The binder covered a largely helical face of the Myb-like domain of the Saccharomyces cerevisiae RNA polymerase I termination factor, where charged side chains surround a hydrophobic patch.

Target: KFTPSEENALDQFIEEYMKIRGLDRRQMCERIWSTDGVIRDGFWANISKVLPYRTRSSIYKHIRRKY

Starting antibody Fv: VH: EVQLVESGGGLVQPGGSLRLSCAASGFSFFLYDMNWVRQAPGKGLEWVGEIITNFPSYTTHYAESVKGRFTISRDDSKNSLYLQMNSLKTEDTAVYYCARVSPFDFYPGPNPDYSDPWGQGTTVTVSS VL: DIVMTQTPLSLSVTPGQPASISCKSSQSLLNSEGKTKLNWVLQKPGQSPQRLIYEVSNRDSGVPDRFSGSGSGTDFTLKISRVEAEDVGVYYCMQSLKGLTFGQGTKLEIK

Here is the predicted structure of the unmutated complex.
């Protein structure tokens, strides 16, 4: 139920995060699916700032489905 | 590569207006808070104001010295930041810089190859 | 408003010798995620400001390891272990918790 604008915002955040961490796509997917989806560097807290009116759970489910 | 390029400066009389632009590239512009900072000749750096990302909208804050006269706006589709300056005074004479601020708090911090530059600045001279 | 106070305002240093600049904030710079938003910025002669240090002690890309930042609470220090000719310029501490507020600047010169 995410709008195209919301999806673009999340995609751009992930691209920016990858630049910040020096990650390629494979490494990014590994982090998203690692140990119950827990990324210890604050990824999920920060991506939640992009769409502050969405629940963290809904963002989490959306990202894991897509990646 | 992250780049910020200011433009729109010039010579203007007191009471006049100018509009400054900052073109951003090499990063996801809409994710970042943006600031204007100025430096009068021979003086230190002085904050002018900020525009904070609150997707889908923005919140602005201004230094008291410019409140009511200056307006910060942005156009995320053009990766551009603007500063509209009205009712200019001689004390507004300065080099104006744009600067980005990350709202994200990662641990540990970014890799060594990631940079966070300032722009080159654009000069505003307010003089009779 | 957060006030940033730097000392000294001017330094004249023999090449190869250390330098130290102090900065005090009028209030805590700690944000809700536990990050202290204290930065050090250098403006070399005729150039735009460039960030050297963010979050107290983290060097920005390309900054030599002779630069180090430290501090806690409201007291912060920038140290240069061995000053070189290219280090001349004006150093500012800058808070980025609430807007951006700068110290008065410290001019570093080679003697």
């Amino acid at each position: 139920k995410f709008t195209p604008s919301e999806e673009n915002a999340l995609d751009q955040f992930i691209e920016e995060y990858m630049k910040i961490r020096g990650l390629d796509r494979r490494q990014m997917c590994e982090r998203i699916w690692s140990t119950d989806g827990v990324i210890r560097d604050g990824f999920w807290a920060n991506i939640s700032k992009v769409l502050p009116y969405r629940t963290r759970s809904s963002i989490y489910k959306h990202i894991r489905r897509k990646y | 590569e992250v780049q910020l390029v200011e433009s729109g400066g010039g010579l203007v009389q007191p009471g006049g207006s100018l509009r400054l632009s900052c073109a951003a590239s090499g990063f996801s512009f809409f994710l970042y808070d943006m600031n204007w900072v100025r430096q009068a000749p021979g003086k230190g750096l002085e904050w002018v104001g900020e525009i904070i990302t609150n997707f889908p909208s923005y919140t602005t804050h201004y230094a008291e010295s410019v409140k009511g006269r200056f307006t910060i706006s942005r156009d995320d589709s053009k990766n551009s930041l603007y500063l509209q300056m009205n009712s200019l005074k001689t004390e507004d004479t300065a080099v104006y810089y744009c600067a980005r601020v990350s709202p994200f708090d990662f641990y540990p911090g970014p890799n060594p190859d990631y940079s966070d530059p300032w722009g080159q600045g654009t000069t505003v001279t307010v003089s009779s | 408003d957060i006030v940033m106070t730097q000392t000294p305002l001017s330094l004249s240093v023999t090449p190869g010798q250390p330098a130290s600049i102090s900065c005090k904030s009028s209030q805590s710079l700690l944000n809700s995620e536990g990050k202290t938003k204290l930065n050090w910025v250098l403006q070399k002669p005729g150039q735009s400001p460039q960030r050297l240090i963010y979050e107290v002690s983290n060097r920005d890309s390309g900054v030599p390891d002779r630069f180090s930042g430290s501090g806690s609470g409201t007291d912060f220090t920038l140290k240069i272990s061995r000053v070189e000719a290219e280090d001349v310029g004006v150093y500012y501490c800058m808070q980025s918790l609430k807007g951006l507020t700068f110290g008065q600047g410290t001019k570093l010169e080679i003697k």

All structures and binding outcomes here were predicted, and none was measured. Numbering is sequential along each chain; antibody residues are marked VH or VL, and unmarked residues are the target's.

At the start, CDR-H1 lay along the helix bearing Gln12, Phe13 and Glu16, CDR-H2 met Leu51 and Tyr53, and CDR-H3 reached from Ile20 and Arg21 across to Lys49. Each mutant was built on the best design so far, the incumbent.

## VH Asp33

Variant VH p.Asp33Leu was predicted to preserve affinity, and the incumbent stayed. Neither side chain at this CDR-H1 position made a lasting target contact. The salt bridge from VH Asp105 to Lys49 disappeared at no evident cost.

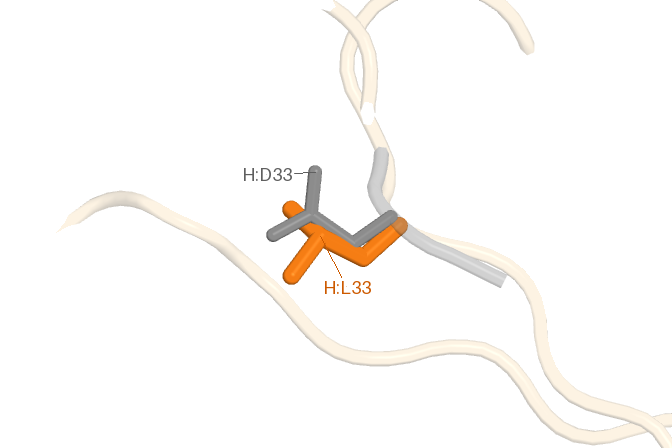
VH p.Asp33Leu, old side chain gray and new orange, with no target residue (blue in other close-ups) near enough to draw. Here and below, any dashes link polar atoms that lie close in one sampled model; a bond that most other predictions lack is treated as absent in the text.

## VH Phe30

In the model, VH p.Phe30Leu performed far better than the incumbent and replaced it. Leucine rested against Ala9 and Gln12 as the ring had, while VH Leu31 gained Gln12 and VH Phe55 reached Ser5 and Glu6. The smaller hydrophobe probably let both loops settle against the helix.

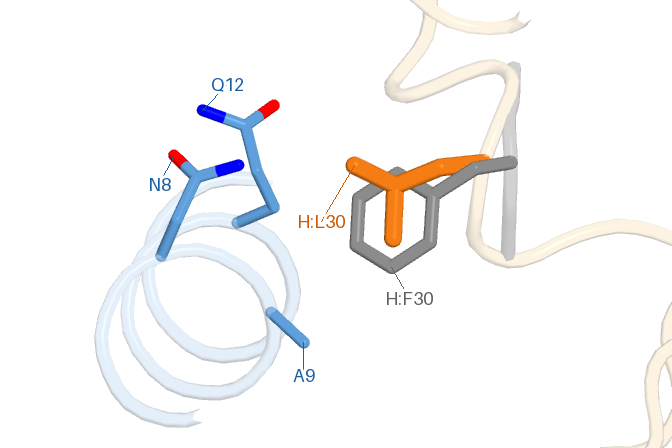
VH p.Phe30Leu beside Asn8, Ala9 and Gln12.

## VH Gly109

With VH p.Gly109Pro, binding was expected to stay level, and glycine was retained. Proline gave up a glancing contact with Arg21, but its CDR-H3 neighbours gained packing against Ile20 and Arg21. The loop apparently accommodated the stiffer backbone without profiting from it.

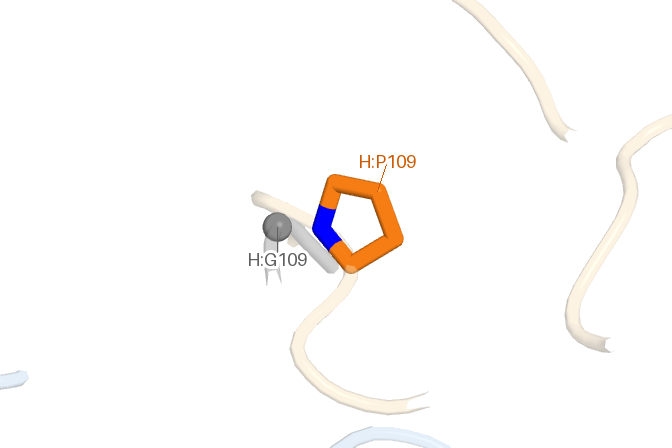
VH p.Gly109Pro, with no target residue near enough to draw.

## VH Leu31

The VH p.Leu31Ile mutant was modelled as a weaker binder than the incumbent and was dropped. This CDR-H1 position kept Gln12, Phe13 and Glu16 but lost Val50. Isoleucine branches nearer the backbone, which may have stopped it from bridging the two helices.

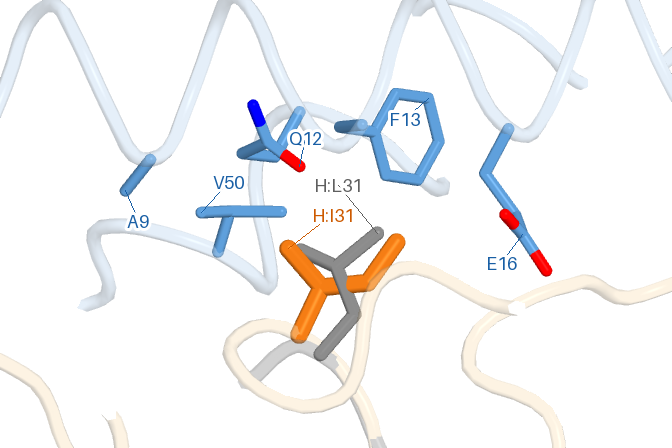
VH p.Leu31Ile among Ala9, Gln12, Phe13, Glu16 and Val50.

## VH Phe104 and Pro108

Variant VH p.Phe104Gln + VH p.Pro108Tyr was predicted to lower affinity sharply. The complex could not be placed reliably, so its new contacts were unknown. In the incumbent's CDR-H3, the phenylalanine had covered Phe13, Asn46, Lys49 and Val50, whereas the proline only grazed Arg21. Losing that aromatic cover was a plausible cause, but neither edit was tried alone.

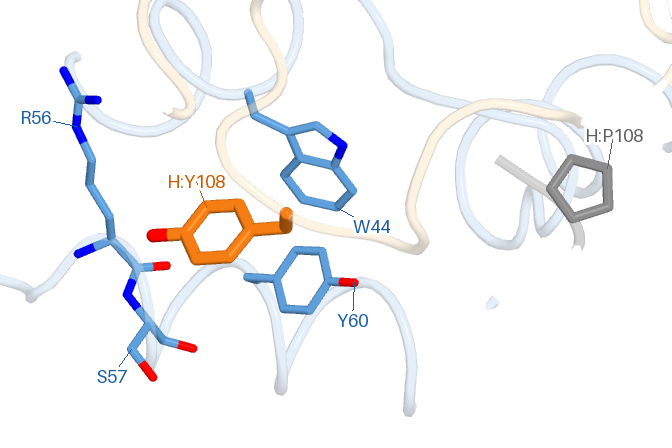
VH p.Pro108Tyr with Trp44, Arg56, Ser57 and Tyr60, the old binder overlaid on the new pose.

## VH Phe27

Against the target, VH p.Phe27Arg was computed to perform far worse than the incumbent. Phenylalanine had only brushed Glu16 and Lys19. Arginine formed a salt bridge with Glu15 but brought its positive charge close to Lys19, and VH Ser28 lost its packing and backbone hydrogen bond with Glu16. Repulsion and a disturbed CDR-H1 likely outweighed the new bridge.

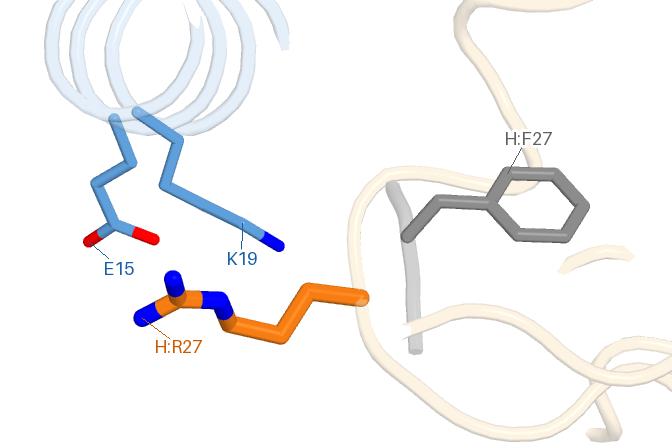
VH p.Phe27Arg with Glu15 and Lys19, the old binder overlaid on the new pose.

## VH Tyr107

With VH p.Tyr107Asn, binding was expected to increase, and this mutant became the incumbent. Tyrosine had skimmed Arg21 from CDR-H3, and the smaller, polar asparagine skimmed Arg21 and Asp41. Such marginal contacts did not explain the gain.

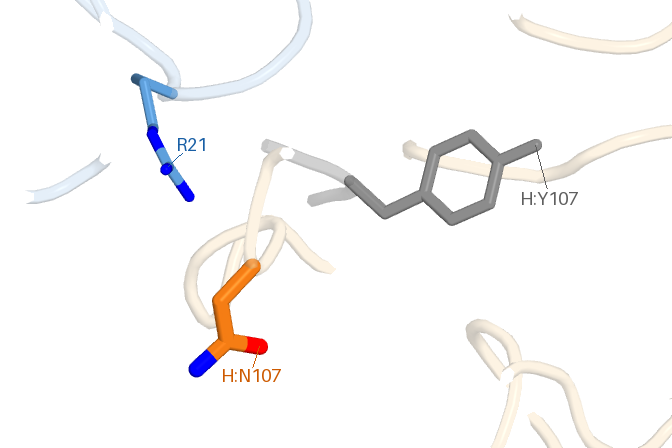
VH p.Tyr107Asn near Arg21, the old binder overlaid on the new pose.

## VH Asp33 revisited

Built on the new incumbent, VH p.Asp33Leu was predicted to be the weaker binder and was discarded. Again neither residue engaged the target steadily. The VH Asp105 bridge to Lys49 broke as before, and this time VH Phe104 also left Lys49 and VH Leu31 left Gln12. The effect seemed indirect and dependent on the surrounding sequence.

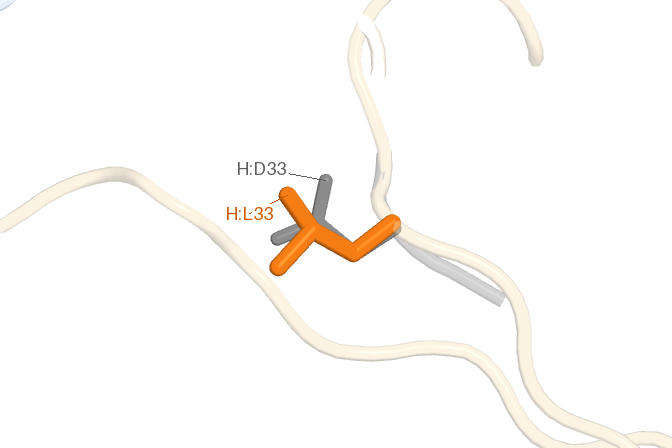
VH p.Asp33Leu, with no target residue within drawing range.

## VH Gly109 revisited

Variant VH p.Gly109Trp was computed to lower affinity. Where glycine had hardly met Arg21, tryptophan lay against it and added a backbone hydrogen bond, yet VL Glu33 lost its salt bridge to Lys49. Since proline had been tolerated, bulk was a likelier problem than the loss of glycine's flexibility.

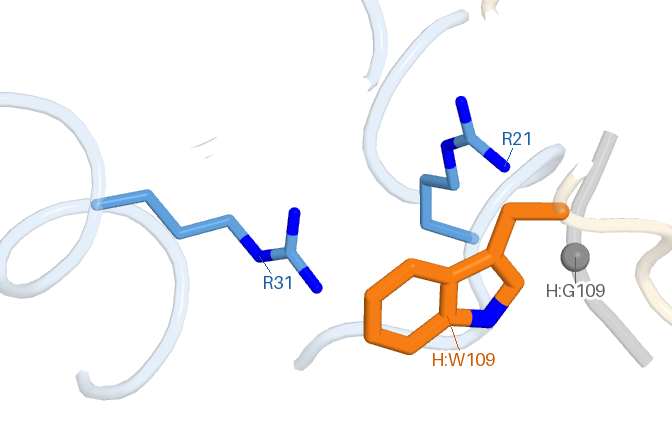
VH p.Gly109Trp with Arg21 and Arg31.

## VH Ile52 and VL Ser96

In the prediction, VH p.Ile52Thr + VL p.Ser96Asp outperformed the incumbent, and both edits were carried forward. Neither position, in CDR-H2 and CDR-L3 respectively, held a stable target contact before or after. VH Phe55 gained Ala9, while VH Asp105 lost its bridge to Lys49. The more polar residues may have adjusted the loops indirectly, but their contributions could not be separated.

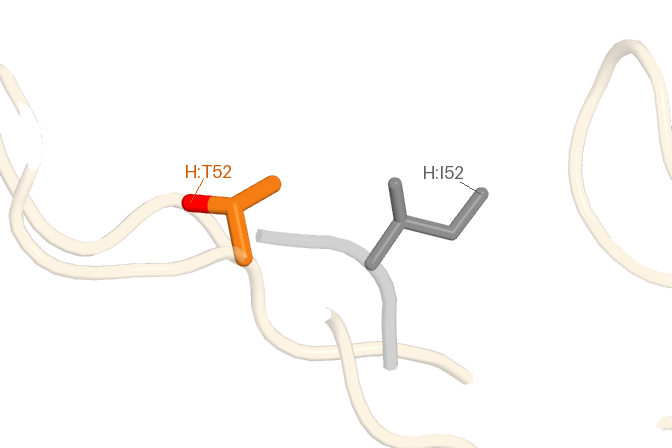
VH p.Ile52Thr, with no target residue close enough to show.

## VH Leu30 and Asn107

With VH p.Leu30Glu + VH p.Asn107Asp, binding was expected to fall steeply, and no trustworthy pose emerged. Leucine had sat on Ala9 and Gln12, and asparagine at the fringe of Arg21. Burying a carboxylate against alanine would be costly, though either new charge could have contributed.

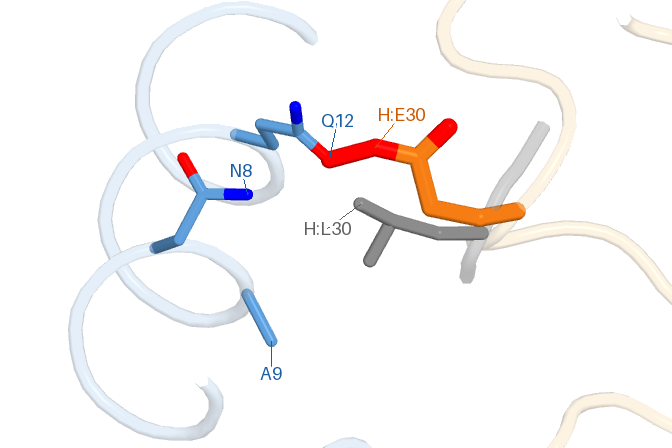
VH p.Leu30Glu beside Asn8, Ala9 and Gln12.

## VH Pro110

The VH p.Pro110Asp mutant was modelled as neither stronger nor weaker, so the incumbent stood. CDR-H3 exchanged packing against Arg21 for a salt bridge to it, and VH Ser28 lost its hydrogen bond to Gln12. Ion pairs must compete with water, which may explain the even trade.

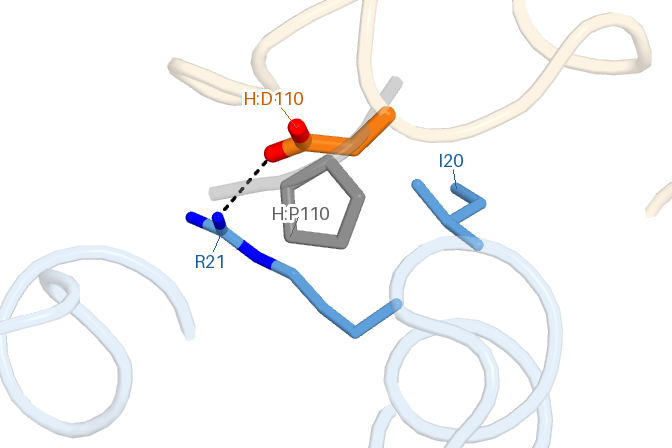
VH p.Pro110Asp with Ile20 and Arg21.

## VH Phe106 and VL Glu33

Variant VH p.Phe106Gln + VL p.Glu33Asp was predicted to leave affinity about the same and was not adopted. Glutamine surrendered the ring's contacts with Phe13, Tyr17, Ile20 and Asn46, while the CDR-L1 aspartate kept the bridge to Lys49. A new salt bridge from VH Asp105 to Arg21 may have helped offset the packing lost from CDR-H3.

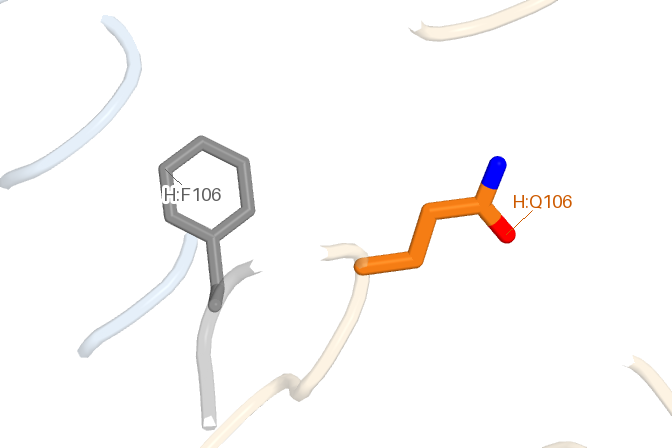
VH p.Phe106Gln, the old binder overlaid on the new pose, with no target residue near enough to draw.

## VH Ser28 and Pro56

Against the target, VH p.Ser28Asn + VH p.Pro56Ile was computed to perform worse than the incumbent. In CDR-H1, serine's hydrogen bonds to the Gln12 and Glu16 side chains gave way to bonds with Glu15 and the Gln12 backbone. In CDR-H2, proline had leaned on Tyr53; isoleucine merely grazed Pro52, and VH Phe55 lost Tyr53 too. Either change could account for the decline.

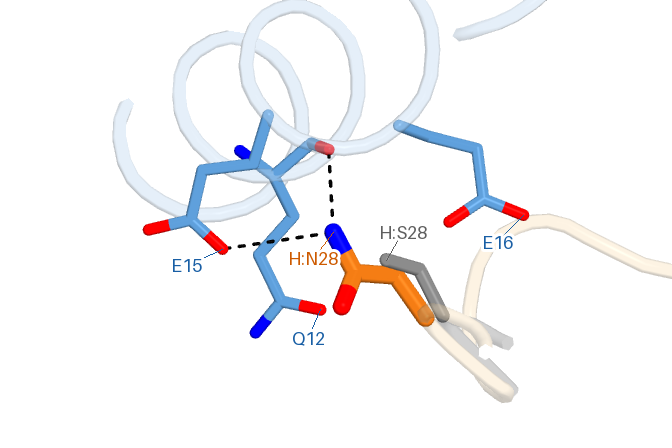
VH p.Ser28Asn with Gln12, Glu15 and Glu16.

## VH Phe55

With VH p.Phe55Leu, binding was expected to decrease. The CDR-H2 ring had spanned Ser5, Glu6, Ala9, Leu51 and Tyr53, of which leucine kept only Ala9 and Leu51. The substitution that helped at VH position 30 apparently left this broader site underfilled.

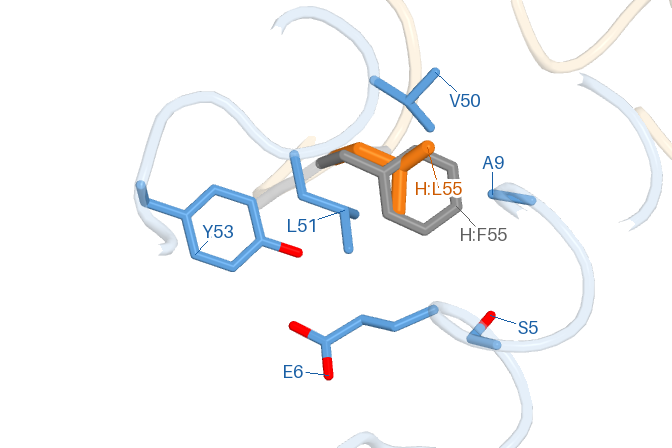
VH p.Phe55Leu among Ser5, Glu6, Ala9, Val50, Leu51 and Tyr53.

## VL Glu33

Built alone on the incumbent, VL p.Glu33Asp was predicted to bind about equally well and was not kept. The shorter acid scarcely reached Lys49, where glutamate had formed a salt bridge, suggesting that this bridge contributed little.

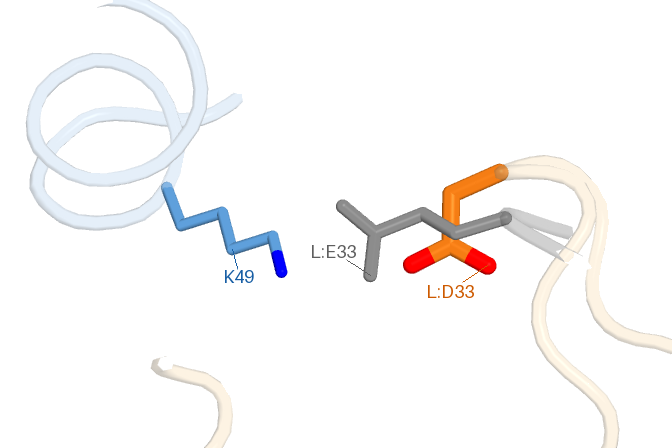
VL p.Glu33Asp near Lys49.

## The resulting design

The best design carried VH p.Phe30Leu + VH p.Ile52Thr + VH p.Tyr107Asn + VL p.Ser96Asp. It was predicted to bind far better than the start, with a confidently modelled interface.

Final sequence: VH: EVQLVESGGGLVQPGGSLRLSCAASGFSFLLYDMNWVRQAPGKGLEWVGEITTNFPSYTTHYAESVKGRFTISRDDSKNSLYLQMNSLKTEDTAVYYCARVSPFDFNPGPNPDYSDPWGQGTTVTVSS VL: DIVMTQTPLSLSVTPGQPASISCKSSQSLLNSEGKTKLNWVLQKPGQSPQRLIYEVSNRDSGVPDRFSGSGSGTDFTLKISRVEAEDVGVYYCMQDLKGLTFGQGTKLEIK

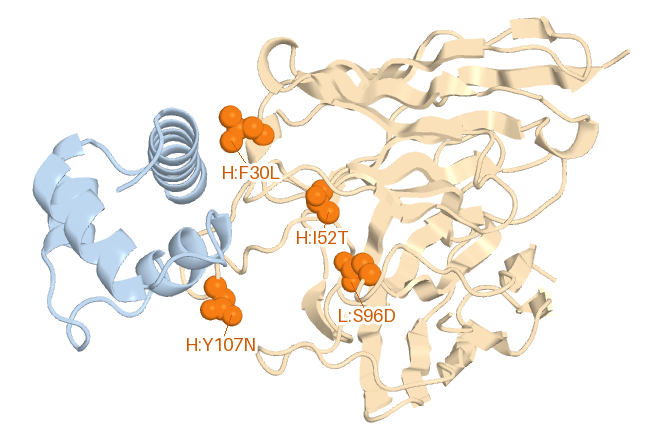
The final complex, target pale blue and binder pale orange, with side chains that differ from the start as orange spheres.

Against this target, the predictions favored closely fitted hydrophobes: VH Leu30 on Ala9 and Gln12, VH Leu31 between Phe13 and Val50, and the ring of VH Phe55 across Ala9, Leu51 and Tyr53. VH Phe104 probably mattered too, though it was changed only in a pair, whereas VH Phe106 appeared more replaceable. The hydroxyls of VH Ser28 and VH Tyr32 supplied hydrogen bonds to Glu16. Away from this core, the models preferred asparagine to tyrosine at VH 107, and favored VH Thr52 together with VL Asp96.

They disfavored arginine at VH 27, isoleucine at VH 31, leucine at VH 55, tryptophan at VH 109, paired acids at VH 30 and 107 and, in the later background, leucine at VH 33. New salt bridges around the rim did not by themselves improve predicted binding; the largest gain came from resizing one hydrophobic side chain.